# Mutating a nanobody against MntR

A lone phenylalanine stood out in the site on MntR, a transcriptional regulator from Methanomicrobiales. It shared a helix with two isoleucines and several charged residues, and the site extended to neighbouring helices and the target's N-terminal segment.

Target sequence: MDPIPQASYNHRLTMKEEDYLEAILNVSLTKGYAKSRDVAVELDVGPSSVGEMFAKLDKKGLVVYRKYEGVTLTESGRIIAEQVKFRHDVLVEFLEMVGVPGDIANKDACFMEHELSTVTIQKIREFVAAKKQK

Starting nanobody: QVQLVESGGGLVQAGGSLRLSCAASGFDLSGFATRWYRQAPGKEREWVAAINAFSDKTYYADSVKGRFTISRDNAKNTVYLQMNSLKPEDTAVYYCNVLNLSDNSEILDYWGQGTQVTVSA

Co-folded model of the target and the binder:
């Protein structure tokens, strides 16, 4: 009998939660933590929205949230955030290769990365890699 | 029908080497971060090493850094832990774990059954 992951809504991420994990990773590159204000600026959202999301991610075990200080990624949170960022970066590179300006490429990559399957993203990565070597 | 099967454990003298394998079935390992944990009798399970899903970045616990190497062979759908310069304190059951955000945005966290490593003085 194959192991099946425990099916739970607490183990499913929304698009916003994925975006927050990526932003936390980006903001925390040097110090290993992210202040709420820096994440708010990165995502262009209000401070109260940031606090609510940090609490949700903490409950899911993806960050450690200290109110008034900010968050650090857990090991699991960093792994997931790095996956989201990798998918985003592949798509940005592809969109820029076909001529999409950087700011639009970033916005569109955010939508694409949430909806595209892993197979599609891997094929796009292979295509980008092949074109750069030629 | 996701399955992880560890193998390659055994008895080895201190200073020796072993190579552990974690073979996956029912899914493609290239989309997953893979981690090795170990648990000695009477102790908490501890993280040992990890390899990232897409970028091949590797990470190690301080206690094994420089002695252990994690690697992935996508063609064989297998992750390896090469363990060199083994010490008696490395004696434990070694577990393979995978972590991924699925296409449905589910966090997938699967464990193997473990393989015993015993290092004699």
């Amino acid at each position: 009998m194959d192991p099946i992951p425990q099916a739970s809504y607490n183990h499913r991420l929304t698009m916003k939660e994925e975006d927050y994990l990526e932003a936390i990773l980006n903001v925390s590159l040097t110090k290993g933590y992210a202040k709420s204000r820096d994440v708010a600026v990165e995502l262009d959202v209000g401070p109260s929205s940031v606090g609510e999301m940090f609490a949700k991610l903490d409950k899911k075990g993806l960050v450690v949230y200290r109110k008034y200080e900010g968050v650090t990624l857990t090991e699991s949170g960093r792994i997931i955030a790095e996956q989201v960022k990798f998918r985003h970066d592949v798509l940005v590179e592809f969109l820029e290769m076909v001529g999409v300006p950087g700011d639009i490429a970033n916005k569109d990559a955010c939508f694409m990365e949430h909806e595209l399957s892993t197979v599609t993203i891997q094929k796009i990565r292979e295509f980008v890699a092949a074109k750069k070597q030629k | 029908q996701v399955q992880l099967v560890e193998s390659g454990g055994g008895l080895v003298q201190a200073g020796g080497s072993l190579r552990l394998s974690c073979a996956a079935s029912g899914f493609d390992l290239s989309g997953f971060a893979t981690r090795w944990y170990r648990q000695a009798p009477g102790k908490e399970r501890e993280w040992v090493a990890a390899i990232n899903a897409f970028s091949d970045k590797t990470y190690y616990a301080d206690s094994v850094k420089g002695r252990f190497t994690i690697s992935r062979d996508n063609a064989k759908n297998t992750v390896y832990l090469q363990m060199n310069s083994l010490k008696p304190e490395d004696t434990a059951v070694y577990y393979c774990n995978v972590l991924n955000l699925s296409d449905n945005s589910e966090i997938l966290d699967y464990w193997g059954q473990g393989t015993q490593v015993t290092v004699s003085a």

All structures and effects on binding were computed, not measured. Numbering runs sequentially along each chain and follows no antibody scheme.

In the starting model, the nanobody's CDR1 and CDR2 loops met the target helix between Glu75 and Phe86, while CDR3 reached from that helix to the target's backbone at His11 and Leu13. Each mutant was compared with its parent, the best design up to that point, and its mutations were carried forward only if it became the new parent.

## L101S and N104Q

What L101S and N104Q did to predicted binding was weaken it severely. Binder Leu101 had rested against the target's Leu13, Glu18 and Ile80, and Asn104 had hydrogen-bonded through its backbone to target Arg12. The mutant could not be placed reliably, so lost hydrophobic packing was a plausible but unconfirmed cause.

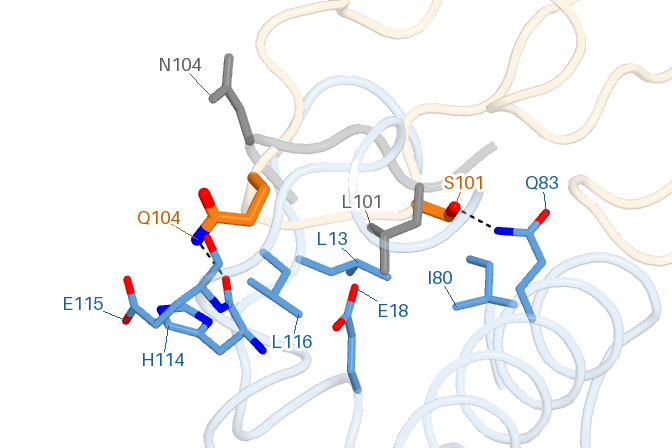
L101S and N104Q, with old side chains gray, new ones orange, and target residues including Leu13, Glu18 and Ile80 blue. Throughout, dashed lines are the polar contacts of just the one model drawn; the description keeps to bonds found in a majority of the models.

## R35L, F54Q, L99N and N104W

This mutant was expected to bind far more weakly than the parent. Binder Arg35 had formed a salt bridge with target Glu75, Phe54 had lain against target Phe86, and Leu99 had covered target Ile79 and Ile80. The replacements were poorly suited to those roles, but with four mutations and no trustworthy pose, none could be singled out.

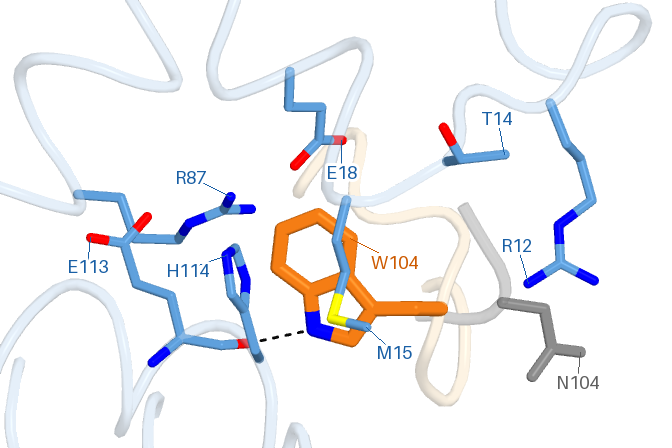
N104W beside target Arg12, Thr14, Met15 and Glu18.

## L99M and L101D

With L99M and L101D, predicted recognition of MntR was much poorer than in the parent. Both binder leucines had touched target Ile80. No dependable pose emerged, but methionine keeps a hydrophobic character, whereas aspartate would bring a negative charge near target Leu13 and Glu18, making L101D the likelier culprit.

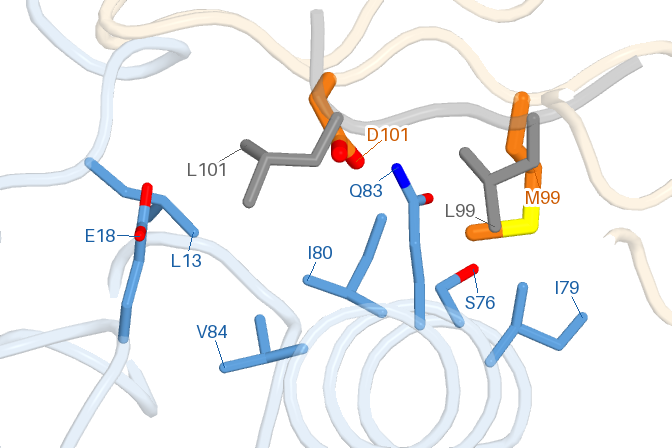
L101D and L99M laid onto the parent's pose, with target Leu13, Glu18, Ile79 and Ile80.

## L101V and S105W

The L101V and S105W mutant was dropped, its predicted binding far worse. Binder Ser105 had sat against target Leu13 and hydrogen-bonded to Glu18, both also partners of binder Leu101. Tryptophan may have crowded this spot while valine fell short of it, though the mutant's placement was too uncertain to tell.

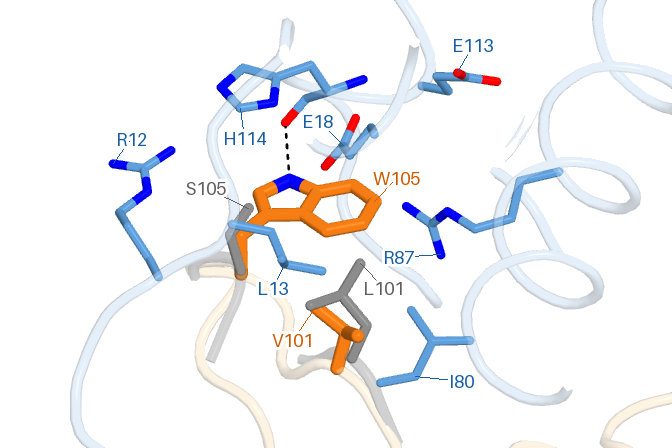
S105W and L101V near target Leu13, Glu18 and Ile80.

## N104S and D109E

Together, N104S and D109E strengthened predicted binding, and this mutant became the parent. Binder Ser104 kept the backbone hydrogen bond to target Arg12. Asp109 had lacked a steady partner, whereas the longer Glu109 grazed target Gln6 and Ala7. Binder Tyr59 also gained a hydrogen bond to target Arg78. These small changes did not reveal which mutation mattered.

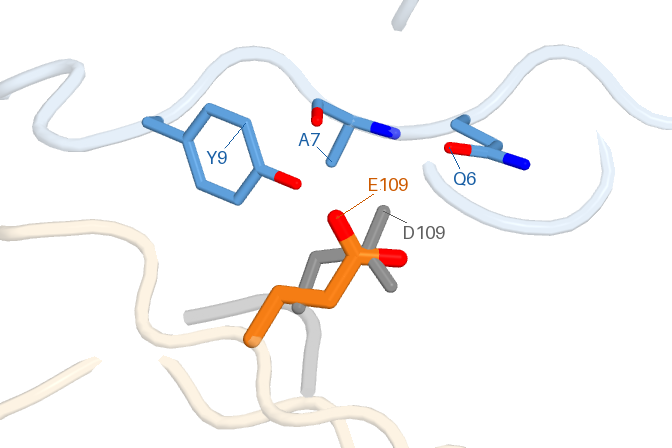
D109E beside target Gln6, Ala7 and Tyr9.

## G31Y, S55T, S105G and E106Y

This mutant was expected to bind more tightly than the parent, and all four mutations were carried forward. In a shifted pose, binder Tyr31 reached target Gln122, where glycine had only brushed Gln83, and Thr55 made a new contact with target Phe86. Gly105 gave up serine's hydrogen bond to target Glu18 but kept the backbone pairing with Leu13. Tyr106 traded a salt bridge with target Arg12 for packing against both Tyr9 and Arg12. The added packing apparently outweighed the lost polar bonds.

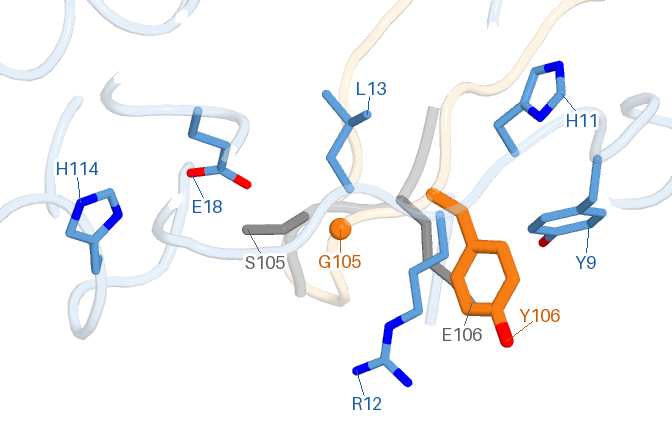
S105G and E106Y with target Tyr9, Arg12, Leu13 and Glu18.

## F27L and L108K

In the F27L and L108K mutant, modelled recognition was poorer than in the parent. Neither residue at binder position 27 touched the target steadily, and Lys108 skimmed only target Tyr9 where leucine had skimmed Ser8 too. The cost may have been indirect, since binder Phe54 lost its packing against target Gln122, and Tyr59 against target Glu82.

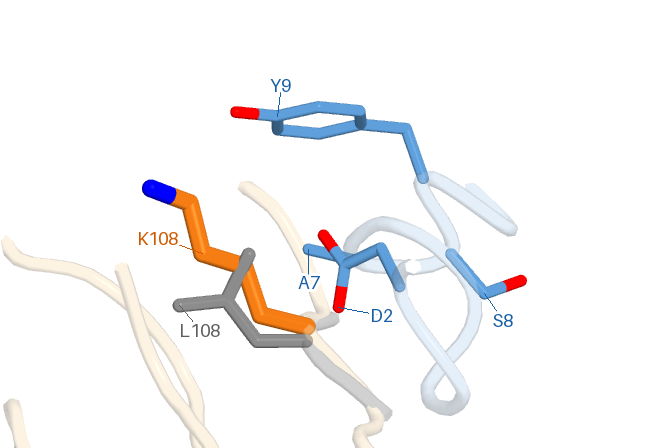
L108K near target Asp2, Ala7, Ser8 and Tyr9.

## F27Y, R35Y, L99V and D103L

This combination was discarded, with far worse computed binding. The nanobody adopted a different pose: Tyr35 met target Arg78 and Glu82 in place of arginine's salt bridge to Glu75, Val99 left target Ile79 and Ile80, and Leu103 lacked aspartate's hydrogen bonds to target Thr118. Tyr27 made no lasting contact. Removing several anchors at once probably unseated the binder.

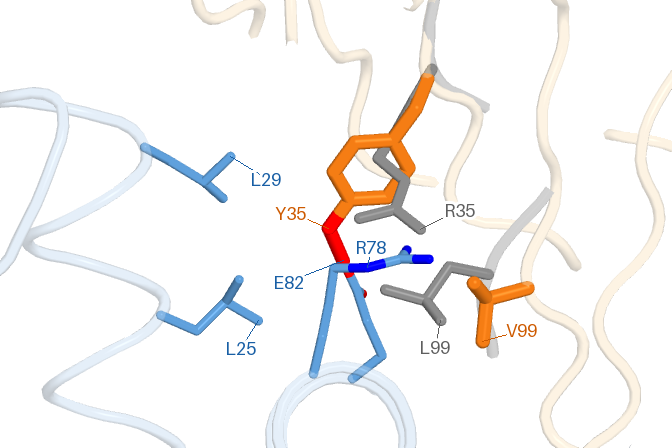
R35Y and L99V near target Arg78 and Glu82, with the old binder laid onto the new pose.

## F54W and N100L

What F54W and N100L did to modelled binding was weaken it. Binder Trp54 still lay against target Phe86 and now leaned on Arg125, but lost phenylalanine's contact with target Gln122 and its backbone hydrogen bond to Arg125. Position 100 remained at the fringe, which suggested that the larger ring fitted less well.

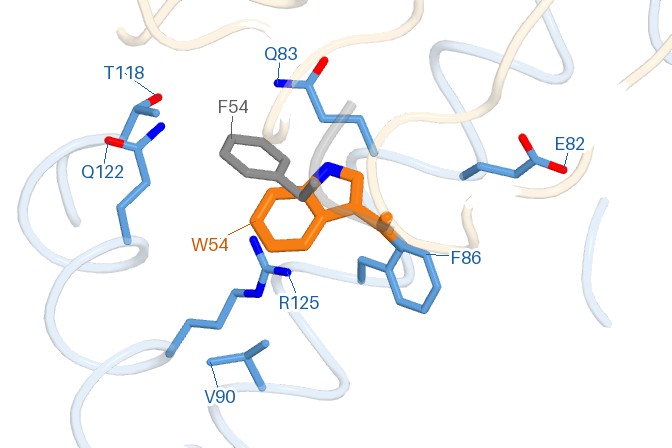
F54W among target Phe86, Gln122 and Arg125.

## K57N and L99M

The K57N and L99M mutant was expected to hold the target more tightly, and it became the parent. Binder Asn57 lightly touched target Glu82, where lysine had made no steady contact. Met99 covered target Ser76, Ile79 and Ile80 as leucine had, though without the backbone hydrogen bond to Gln83. Flexible methionine may have settled better on the isoleucines, but the contacts did not clearly explain the gain.

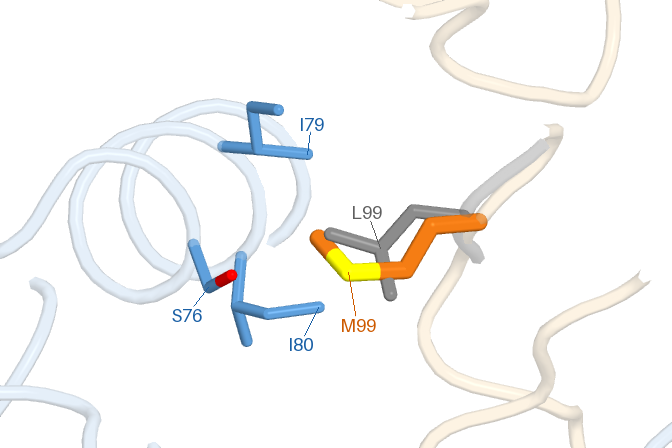
L99M against target Ser76, Ile79 and Ile80.

## S102I and G105F

With S102I and G105F, predicted recognition fell far below the parent's. Binder Ile102 made only a glancing contact, and Phe105 kept the backbone bond to target Leu13 without adding packing. Further away, binder Phe27 and Phe32 lost the contacts with target Ile4 that they made in this parent. The extra bulk may have disturbed how CDR3 sat.

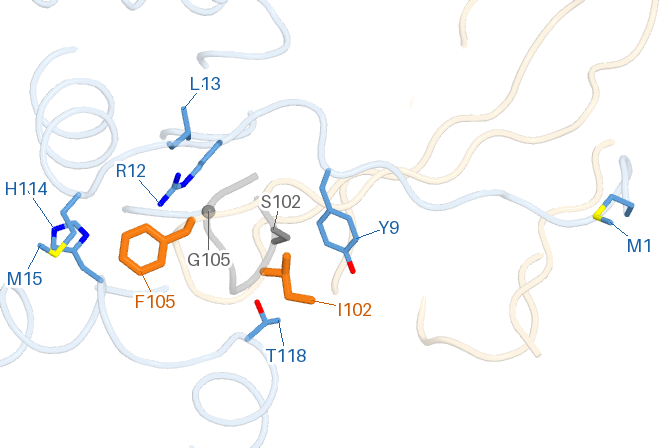
G105F and S102I with target Arg12, Leu13, His114 and Thr118.

## N52M and Y106W

The N52M and Y106W mutant showed no real gain or loss in predicted binding, so the parent stayed. Binder Met52 exchanged a hydrogen bond to target Glu82 for broader packing across Arg78, Ile79 and Glu82. Trp106 retained target Tyr9 and Arg12 and added His11. The gains and the loss may have cancelled.

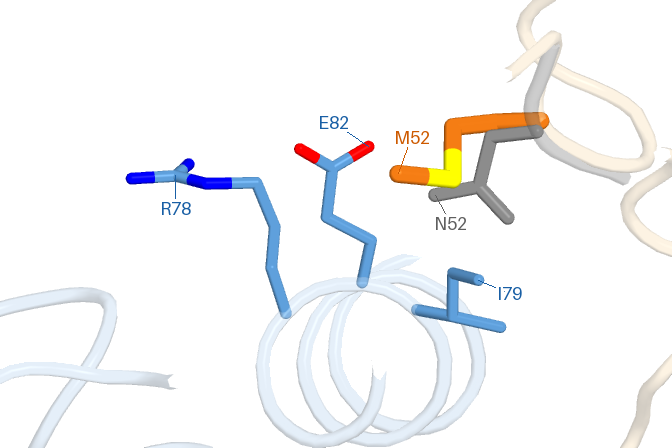
N52M beside target Arg78, Ile79 and Glu82.

## N52G and N100D

N52G and N100D sharply weakened computed binding. With no side chain, binder Gly52 lost both the packing against target Ile79 and the hydrogen bond to Glu82, and unlike methionine it offered nothing in return. Asp100 stayed peripheral, near target Gln83, although its new charge could also have contributed.

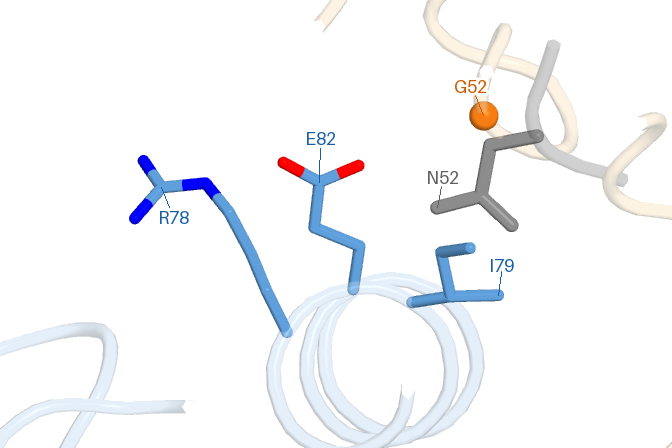
N52G beside target Arg78, Ile79 and Glu82.

## M99N, S104V, I107T and L108K

This mutant was expected to bind much more weakly than the parent. The pose shifted, binder Asn99 left target Ile79 and Ile80, and Val104 lost the backbone bond to target Arg12. Thr107 gave up isoleucine's packing against target Leu13, Leu62 and Ile80. Leu108 had by now lain against target Asp2, Ile4, Ala7 and Tyr9, of which lysine kept only Tyr9. Polar side chains seemed a poor match for these largely hydrophobic surfaces.

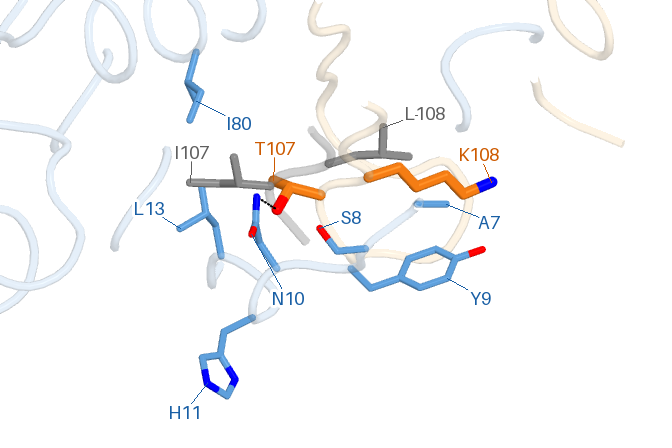
I107T and L108K with target Tyr9, Asn10, Leu13 and Ile80.

## F54Y and Y106E

In the F54Y and Y106E mutant, computed recognition was poorer. Binder Tyr54 kept target Phe86 and hydrogen-bonded to Arg125, but no longer pressed on Gln83, Thr118 or Gln122. Glu106 only grazed target His11 and Arg12, losing the aromatic packing without recovering the original salt bridge. Either mutation could have been responsible.

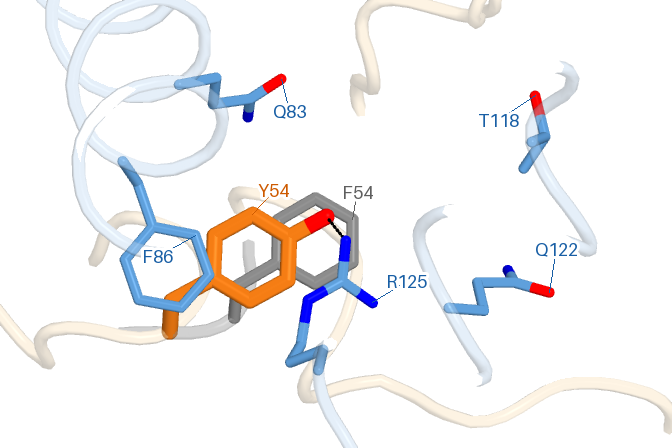
F54Y among target Gln83, Phe86, Gln122 and Arg125.

## L101P and L108F

The L101P and L108F mutant was set aside, predicted to bind far worse. Binder Pro101 touched target Gln83 but abandoned Leu13, Glu18 and Ile80. The backbone bond to Gln83 also vanished, perhaps because proline has no amide hydrogen. Phe108 kept target Ala7 and Tyr9 but lost Asp2 and Ile4.

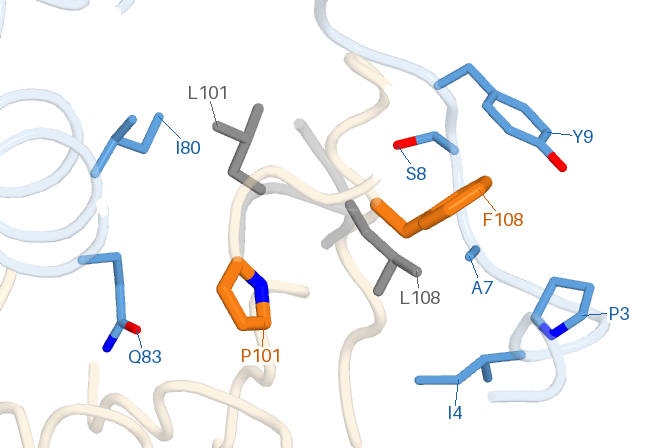
L101P and L108F with target Ile4, Tyr9, Ile80 and Gln83.

## N52M, T55S, S104D and Y106E

What these four mutations did to predicted binding was weaken it. Binder Met52 again swapped a hydrogen bond for packing, Ser55 left target Phe86 to bond with Glu82, and Asp104 preserved the backbone bond to target Arg12. Glu106 again lost the packing against target Tyr9 and Arg12, which supported, without proving, the value of a ring there.

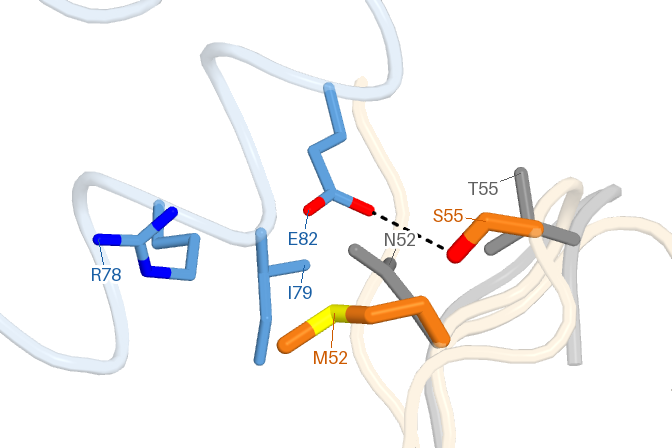
N52M and T55S near target Arg78, Ile79 and Glu82, with the old binder laid onto the new pose.

## The best design and what MntR asked of it

The best design carried G31Y, S55T, K57N, L99M, N104S, S105G, E106Y and D109E. It was predicted to bind far better than the starting nanobody, and its interface was modelled with confidence.

Final sequence: QVQLVESGGGLVQAGGSLRLSCAASGFDLSYFATRWYRQAPGKEREWVAAINAFTDNTYYADSVKGRFTISRDNAKNTVYLQMNSLKPEDTAVYYCNVMNLSDSGYILEYWGQGTQVTVSA

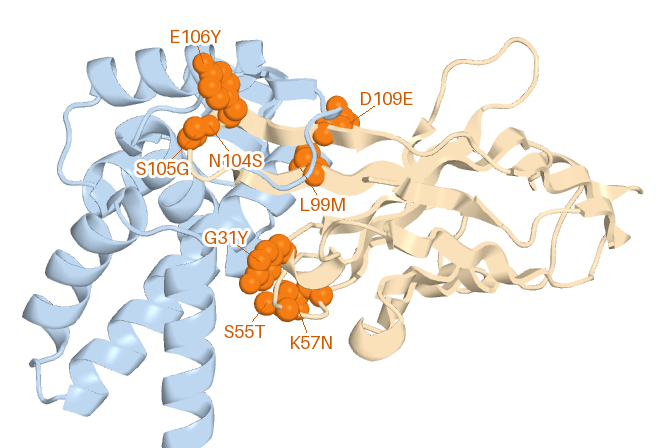
The final complex, with MntR pale blue, the nanobody pale orange, and side chains that differ from the start as orange spheres.

The predictions favored a hydrophobic centre, with binder Met99, Leu101 and Ile107 gathered around target Ile80 and together covering Leu13, Leu62 and Ile79. Along the helix, binder Arg35 paired with target Glu75, Asn52 and Tyr59 hydrogen-bonded to target Glu82, and Phe54 and Thr55 lay against target Phe86. Binder Tyr31 and Asp103 held the region around target Thr118. At the target's N-terminal segment, the favored arrangement combined backbone hydrogen bonds from CDR3 with a small residue at binder position 105, an aromatic ring at 106 and leucine at 108.

The predictions disfavored mutants that replaced binder Leu101, Arg35 or Phe54, made the hydrophobic centre polar, put a large ring at 105, stripped the side chain from 52 or returned glutamate to 106. Because every mutant combined several mutations, each of these preferences remained an inference.